Tuning a nanobody against a plasmid stabilization system protein

Our target is a plasmid stabilization system protein from Enterobacterales: MTATVRWERQAIADREDIYRYLYLNAGLEVANATDDKFAAAVALLETTPEAGVSIGKSGERRKLVLARLPFILVYALKRHSGDVHILRLLHTARDVSARYRSR

Our starting nanobody, numbered sequentially along its chain: QVQLQESGGGLVQAGGSLRLSCAASGSTISGSIAGWYRQAPGKEREFVATILTEDIIGYADSVKGRFTISRDNAKNTVYLQMNSLKPEDTAVYYCAVNLRLSTSTSRGYQYWGQGTQVTVSS

The predicted pose of the binder on its target:
Amino acid sequence: MTATVRWERQAIADREDIYRYLYLNAGLEVANATDDKFAAAVALLETTPEAGVSIGKSGERRKLVLARLPFILVYALKRHSGDVHILRLLHTARDVSARYRSR
Amino acid sequence: QVQLQESGGGLVQAGGSLRLSCAASGSTISGSIAGWYRQAPGKEREFVATILTEDIIGYADSVKGRFTISRDNAKNTVYLQMNSLKPEDTAVYYCAVNLRLSTSTSRGYQYWGQGTQVTVSS
Repeated sequence: MTATVRWERQAIADREDIYRYLYLNAGLEVANATDDKFAAAVALLETTPEAGVSIGKSGERRKLVLARLPFILVYALKRHSGDVHILRLLHTARDVSARYRSR
Repeated sequence: QVQLQESGGGLVQAGGSLRLSCAASGSTISGSIAGWYRQAPGKEREFVATILTEDIIGYADSVKGRFTISRDNAKNTVYLQMNSLKPEDTAVYYCAVNLRLSTSTSRGYQYWGQGTQVTVSS
């Protein structure tokens, strides 16, 4: 049975905000390359849903730190279906919440 | 078709280090997802580490901070550097690959090595 990876609404907004920020500040090539790495993280999670570290005791909520990038994927692993729901995509080096709260 | 051959296992004292290698032949594993799993006697095989790129890596909670997965695409080889080894790390270690072909399932690993024994003594 193939696991599905879904981006929840807030995670989609997070991803779009990161793309827009990078496009304006670092250019199209950097924005595209970074977003491709988010897609690669999805491929890893489709193959290995347990790749992120557990948050809490149940193992249902996890985070995948993207090595060498300032980003964390926060996701839920649905044990019944094996599905992965990406809840947030957060920047590790700064307060992404403060930047995105003005939306 | 891909054949995987693990090496670098052996006997080591607690606190020591080993580096496992997984040489792939038959097809390039560049662009693949590669992983390490281990199985101790009487236990189910468990996830250890996985890599797609140097930016996209995952570790089991029990090994994070002690083990490092890496790959060298020019040598068609995946590595597992194991530091600060504990007796609980004693197991047969298996290399595994998902080639990410359009006809393959995205879940799990389709190619497996025969394993290499790691024994950590007190």

Every structure and binding outcome here comes from a prediction model, not from measurement.

We begin with T50S+D55G+G108V, which is predicted to impair binding severely. In the starting design, the binder's Asp55 in CDR2 forms a salt bridge with target Lys37, packs against Leu69 and shares a backbone hydrogen bond with Ala67. Glycine cannot supply that charge, and serine lacks the methyl group of binder Thr50, which rests against target Leu44 and Thr48. The candidate finds no reliable pose, so we cannot see which loss matters.

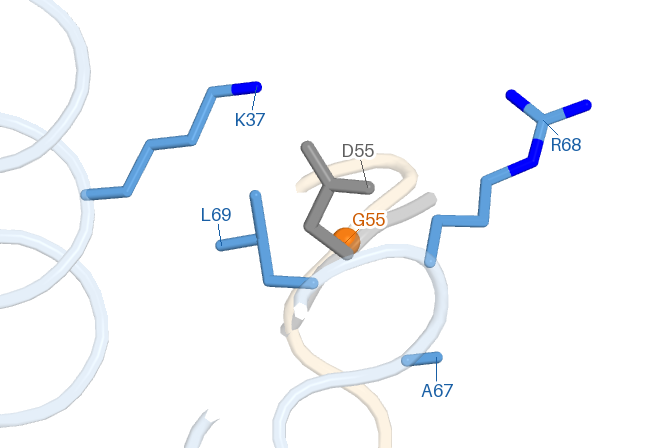
D55G overlaid on the earlier pose near target Lys37, Ala67, Arg68 and Leu69, with old side chains gray, new ones orange and target residues blue. The close-ups each come from a single predicted structure, whose polar contacts are dashed; the text counts only contacts that most of the models share.

D55G+G58L+Y109R also brings a steep drop in predicted binding. Besides losing Asp55, the binder trades Tyr109 in CDR3, which packs on target Thr47 and hydrogen-bonds to Thr48, for a flexible cation. Leucine at 58 adds bulk where glycine just grazes the target. No dependable pose emerges.

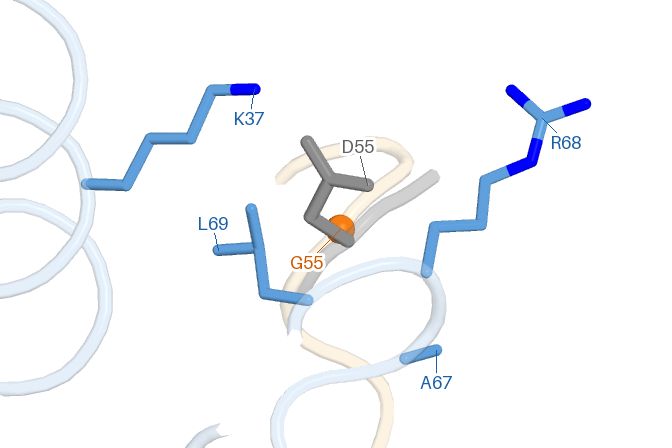
D55G overlaid on the earlier pose beside target Lys37, Ala67 and Leu69.

Next, I51M+D55I+R107F is predicted to impair binding badly, leaving the placement uncertain. Isoleucine at binder position 55 could offer packing, but no charge for target Lys37. The other swaps alter the binder's Arg107, which leans on target Ala3, and Ile51, which only brushes Leu44.

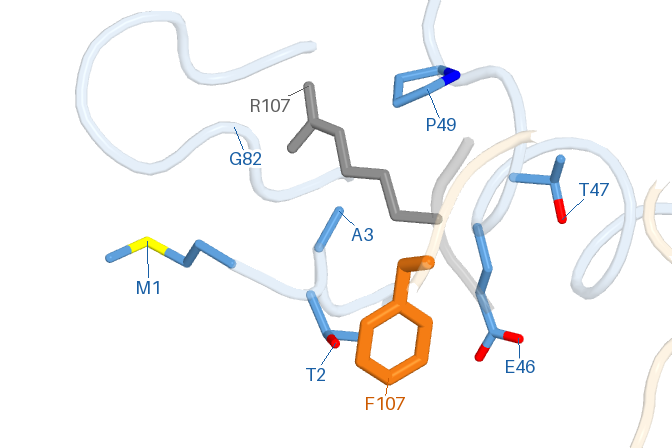
R107F overlaid on the earlier pose near target Thr2, Ala3 and Thr47.

With I57E+S106D+G108P, modelled binding is far weaker and no pose is convincing. The binder's Gly108 normally shares a backbone hydrogen bond with target Thr47. Proline has no amide hydrogen and restricts the backbone, which may disrupt that pairing. Glutamate at 57 also brings charge toward the target's hydrophobic Leu44, Leu64 and Val65.

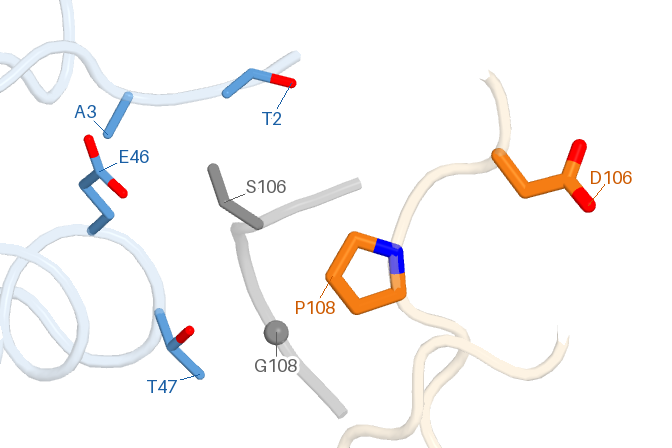
G108P and S106D overlaid on the earlier pose near target Glu46 and Thr47.

Y59R+S106Q+Y109R is predicted to impair binding, and the nanobody docks differently. Its Tyr59 had a backbone hydrogen bond with target Ala51, and its Tyr109 held Thr47 and Thr48. None of the new residues keeps a steady contact. Arginine has the same backbone groups as tyrosine, but those help only if the pose survives.

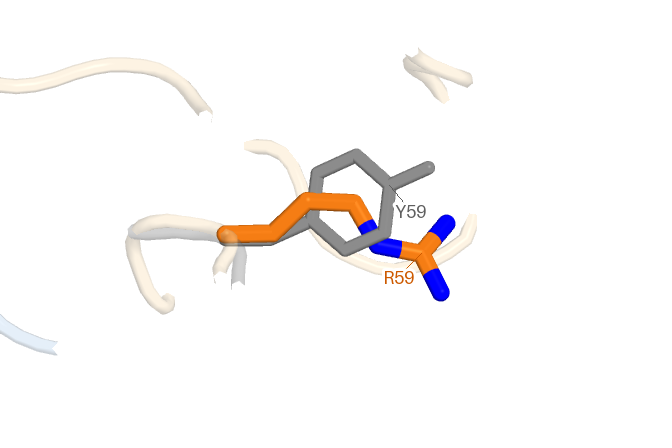
Y59R with the old binder overlaid on the new pose, and no target residue close enough to draw.

For I51A+D55M+Y109R, we expect a large loss of binding. Methionine cannot replace the salt bridge from binder Asp55 to target Lys37, the Tyr109 ring goes again, and alanine at 51 may leave a cavity within the nanobody. The model cannot settle on a pose.

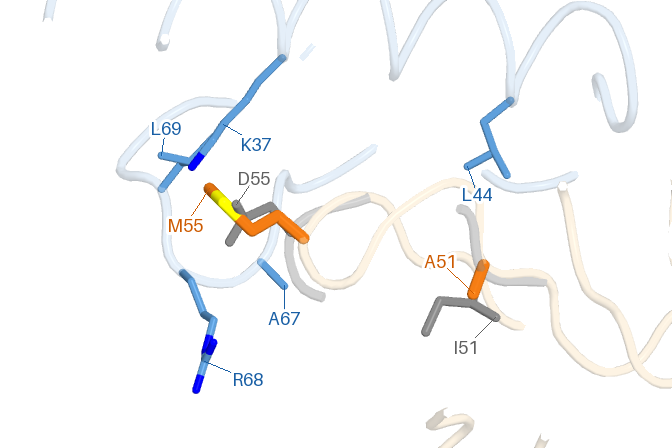
D55M and I51A overlaid on the earlier pose near target Lys37, Leu44 and Leu69.

I33L+I57V+Y109Q is predicted to impair binding sharply, again without a trustworthy pose. The binder's Ile33 in CDR1 packs against Leu44 and Thr47 on a target helix, and leucine branches differently. Glutamine at 109 can still hydrogen-bond but has no ring, so Thr47 may lose packing from both sides.

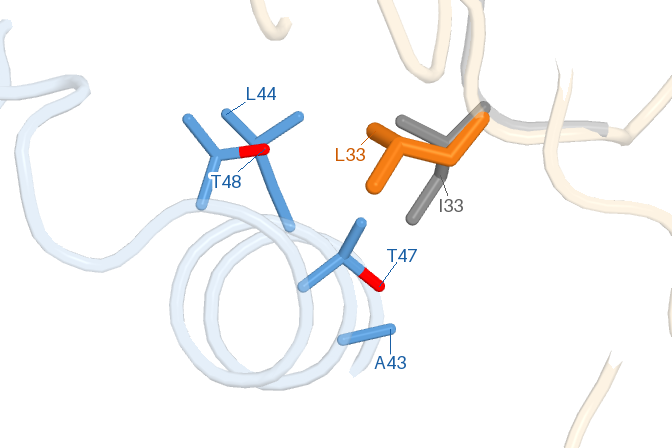
I33L overlaid on the earlier pose beside target Leu44, Thr47 and Thr48.

Predicted binding falls heavily with E54D+D55Y+T105V. The binder's Glu54 and Asp55 pair with target Arg68 and Lys37, respectively. This candidate shortens the first acid and replaces the second with a neutral ring, which could undo both salt bridges, though its pose is too uncertain to tell.

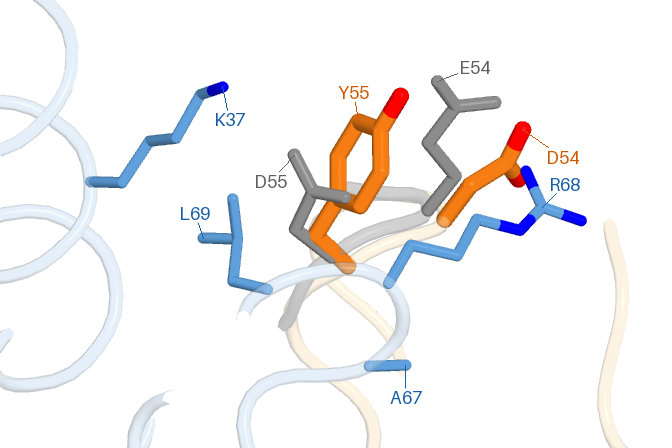
D55Y and E54D near target Lys37, Ala67, Arg68 and Leu69.

I33Q+D55Y+T105L is likewise predicted to impair binding greatly and yields no firm pose. Tyrosine again displaces the binder's Asp55, while polar glutamine takes the place of Ile33 against hydrophobic target Leu44. Binder Thr105 has no steady contact to lose.

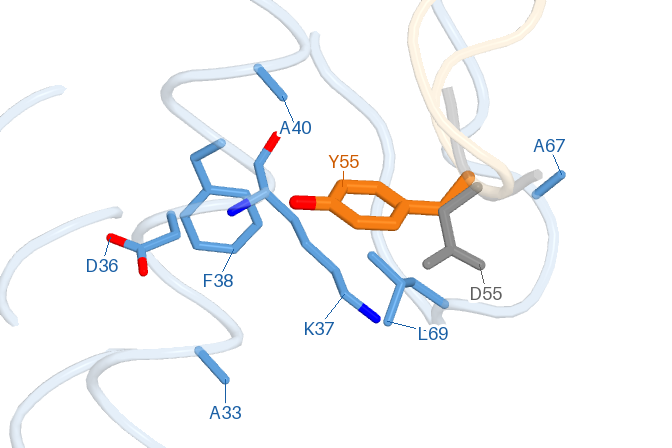
D55Y overlaid on the earlier pose near target Lys37, Ala67 and Leu69.

Now take I51F+I57V+T105D, for which computed binding is much poorer and the pose unresolved. The binder's Ile51 and Ile57 only skim the target around Leu44, and Thr105 has no lasting contact, so the contacts do not explain this. Perhaps the bulky phenylalanine distorts CDR2 from within.

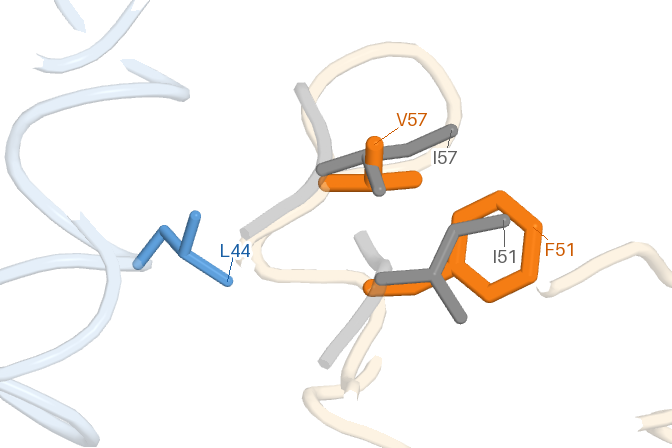
I57V and I51F overlaid on the earlier pose near target Leu44.

E54P+L101T+S102P is predicted to improve binding and replaces the starting design as the running best. Binder Glu54 gives up its packing and salt bridge with target Arg68, and Pro54 only brushes Ala67 and Arg68. Next door, Asp55 loses its packing on Leu69 but now pairs with Arg68 as well as Lys37. Binder positions 101 and 102 make no steady contact before or after. The prolines may stiffen their loops in a useful shape, although no swap can be credited alone.

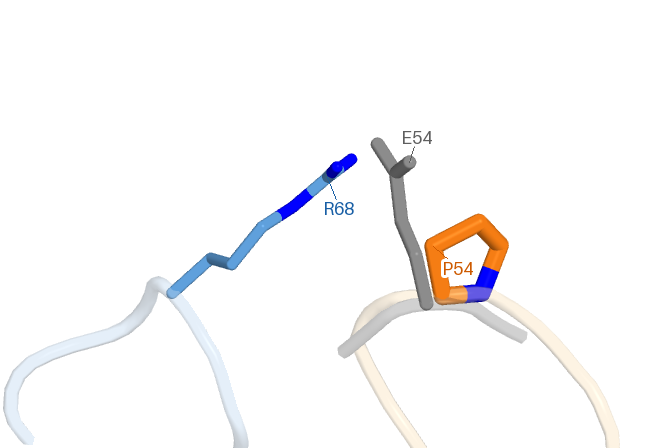
E54P beside target Arg68.

On this new background, T50D+D55S+G108T is predicted to impair binding drastically, with no secure pose. The binder loses the charge of Asp55 where the target's lysine and arginine could use it, and gains one at 50, beside hydrophobic Leu44. Threonine at 108 may also crowd the backbone pairing with target Thr47.

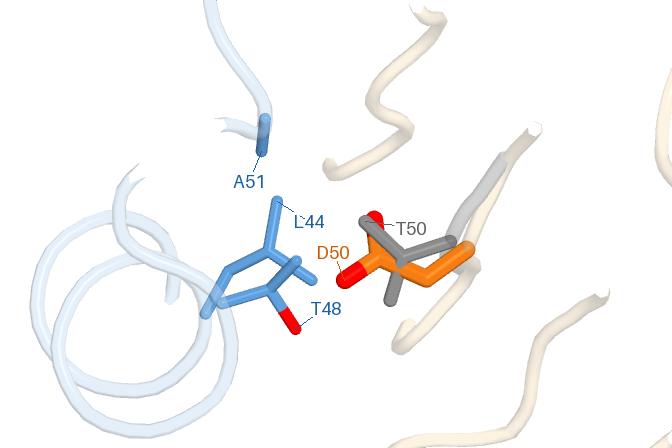
T50D overlaid on the earlier pose near target Leu44, Thr48 and Ala51.

D55S+I56L+I57L costs a great deal of predicted binding. The binder's Ile56 nestles against Lys37, Ala40, Ala41 and Leu44 of the target helix, and leucine may fit that surface less well. Serine also removes the neighbouring salt bridges. Without a credible pose, we cannot separate these effects.

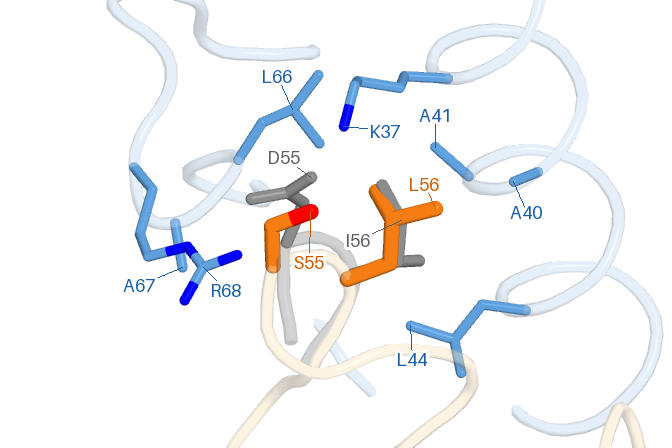
I56L and D55S overlaid on the earlier pose near target Lys37, Ala40, Ala41 and Leu44.

P54R+I57T+G58R is predicted to impair binding markedly and leaves the docking in doubt. Arginine at binder position 54 would face the like charge of target Arg68. Another replaces Gly58, where there may be little room beside target Leu44, Ala51 and Leu64.

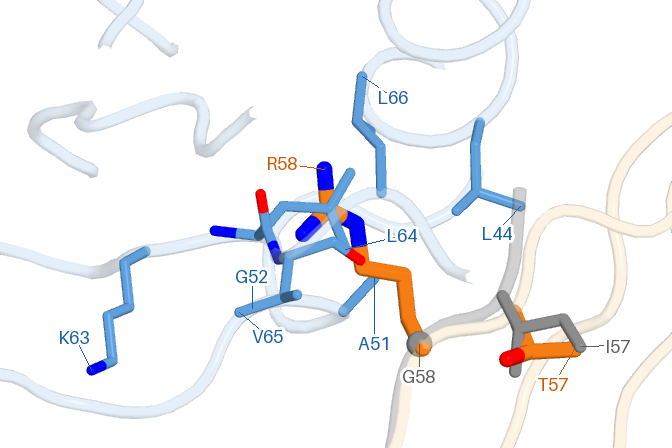
G58R and I57T overlaid on the earlier pose near target Leu44, Ala51, Leu64 and Val65.

With L52Q+I56Y+S106L, modelled binding drops steeply and no clear pose remains. The binder's Leu52 and Ile56 both cover target Ala40, a small nonpolar surface that probably suits neither a polar amide nor a large ring. Ser106, which hydrogen-bonds with target Thr47 in the running best, also gives way to leucine.

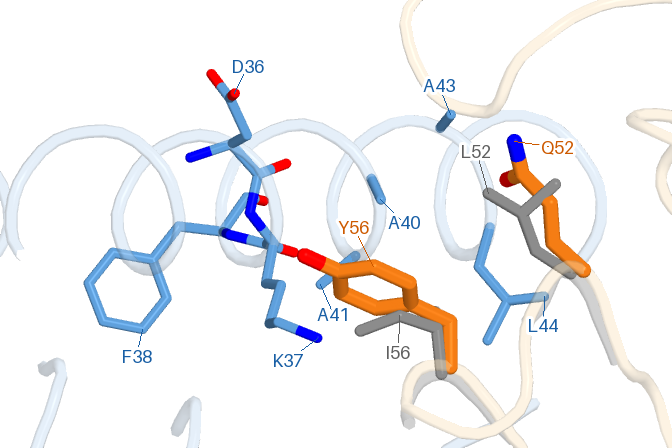
I56Y and L52Q overlaid on the earlier pose near target Lys37, Ala40, Ala41 and Leu44.

I57L+Y59W+T103R is predicted to improve binding, and we carry it forward as the running best. Binder Leu57 keeps its light touch on target Leu44, Leu64 and Val65 and extends it to Ala67. Trp59 retains the backbone bond with target Ala51, Arg103 makes no steady contact, and Asp55 regains its packing on Leu69. A subtly better seating of CDR2 is plausible. Since I57L appears here too, the earlier loss with D55S+I56L+I57L more likely came from its companions.

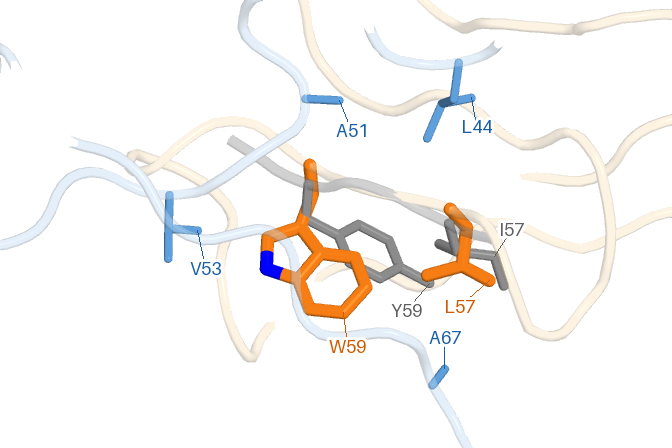
Y59W and I57L near target Leu44, Ala51, Val53 and Ala67.

D55P+R107F+Y109F is predicted to impair binding severely, with no reliable pose. Proline removes both the charge and the amide hydrogen of binder Asp55. Phenylalanine at 109 keeps a ring for target Thr47 but lacks the hydroxyl that probably bonds to Thr48, and binder Arg107's contact with Ala3 is put at risk.

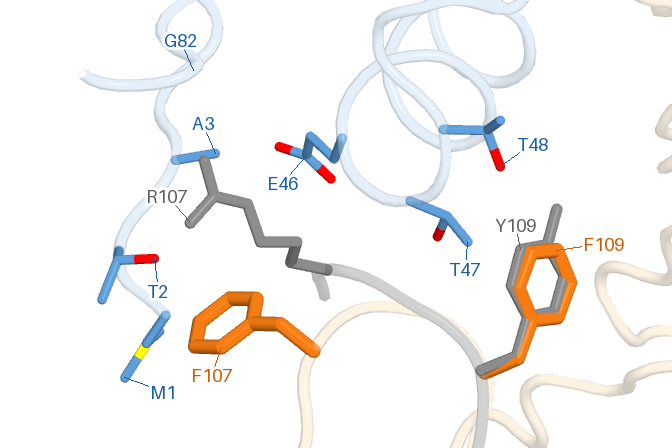
R107F and Y109F overlaid on the earlier pose near target Ala3, Thr47 and Thr48.

T28S+W59Y+L99I lowers predicted binding. Binder Tyr59 keeps the backbone bond to target Ala51, and positions 28 and 99 have no steady contact either way. Yet CDR3's contacts shift: Arg107 gains packing on target Thr2 and a hydrogen bond to the Ala3 backbone, while Gly108 loses its bond with Thr47. That exchange may be a poor one.

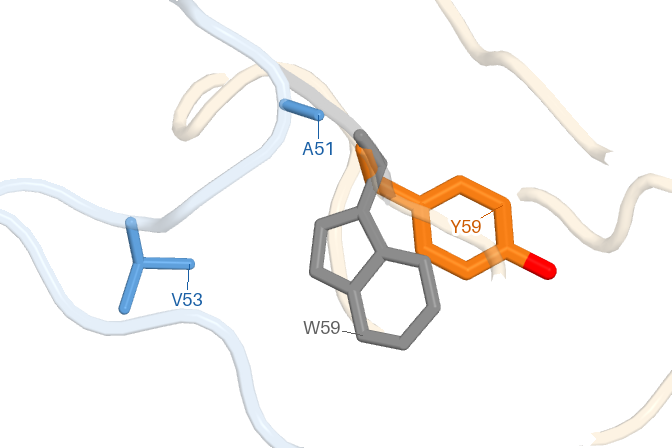
W59Y beside target Ala51 and Val53.

T28S+A34V+W59Y is predicted to leave binding about the same, so the running best stands. The backbone bond from binder position 59 to target Ala51 persists, and positions 28 and 34 make no steady contact. Comparison with the previous candidate points to L99I as the likelier culprit there, unless A34V compensates here. It also suggests that tryptophan is not essential at 59.

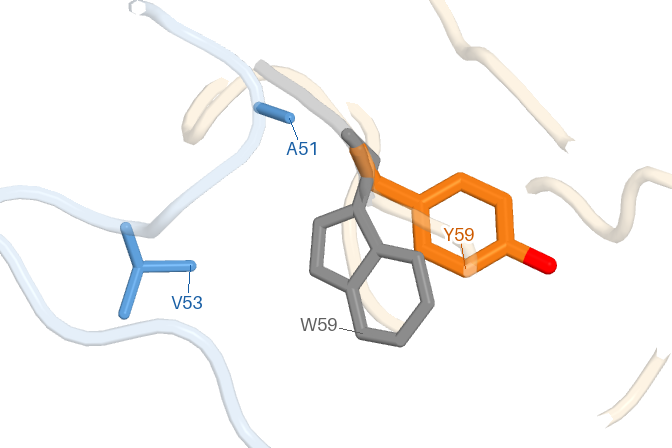
W59Y near target Ala51 and Val53.

The best design overall carries E54P+I57L+Y59W+L101T+S102P+T103R. It is predicted to bind far better than the start, with a confidently modelled interface: QVQLQESGGGLVQAGGSLRLSCAASGSTISGSIAGWYRQAPGKEREFVATILTPDILGWADSVKGRFTISRDNAKNTVYLQMNSLKPEDTAVYYCAVNLRTPRSTSRGYQYWGQGTQVTVSS

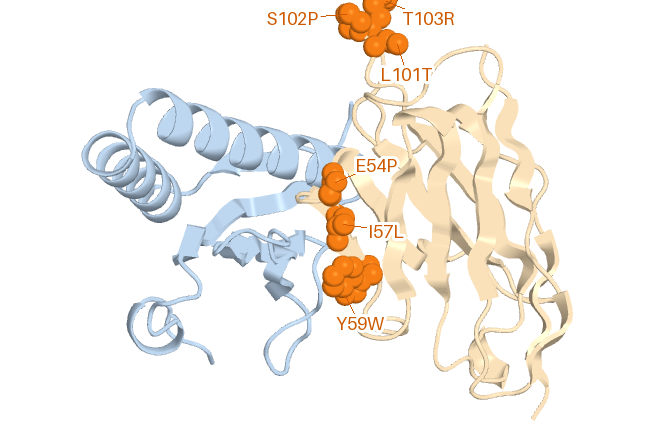
The whole final complex, with the target pale blue, the binder pale orange and side chains that differ from the start as orange spheres.

So what does this target want? The predictions favor compact, largely nonpolar side chains over its helix from Ala40 to Thr47, supplied by binder Ile33, Thr50, Leu52 and Ile56, with framework Phe47 packing on target Thr48, Glu50 and Ala51. They favor aspartate at binder position 55, facing target Lys37, and an aromatic residue at 59, whose backbone pairs with Ala51, while binder Asp61 hydrogen-bonds to target Ser54. In CDR3, they favor Asn98, Ser106, Gly108 and Tyr109 gathered around target Thr47, with Arg107 against Ala3.

The predicted gains come from swaps around this core, including prolines at binder positions 54 and 102 and leucine at 57. The predictions argue against removing the charge at 55, adding bulk at 58 or 108, replacing Tyr109, or putting polar groups on the hydrophobic patch. Since every candidate combines several swaps, these are patterns rather than proven effects of single residues.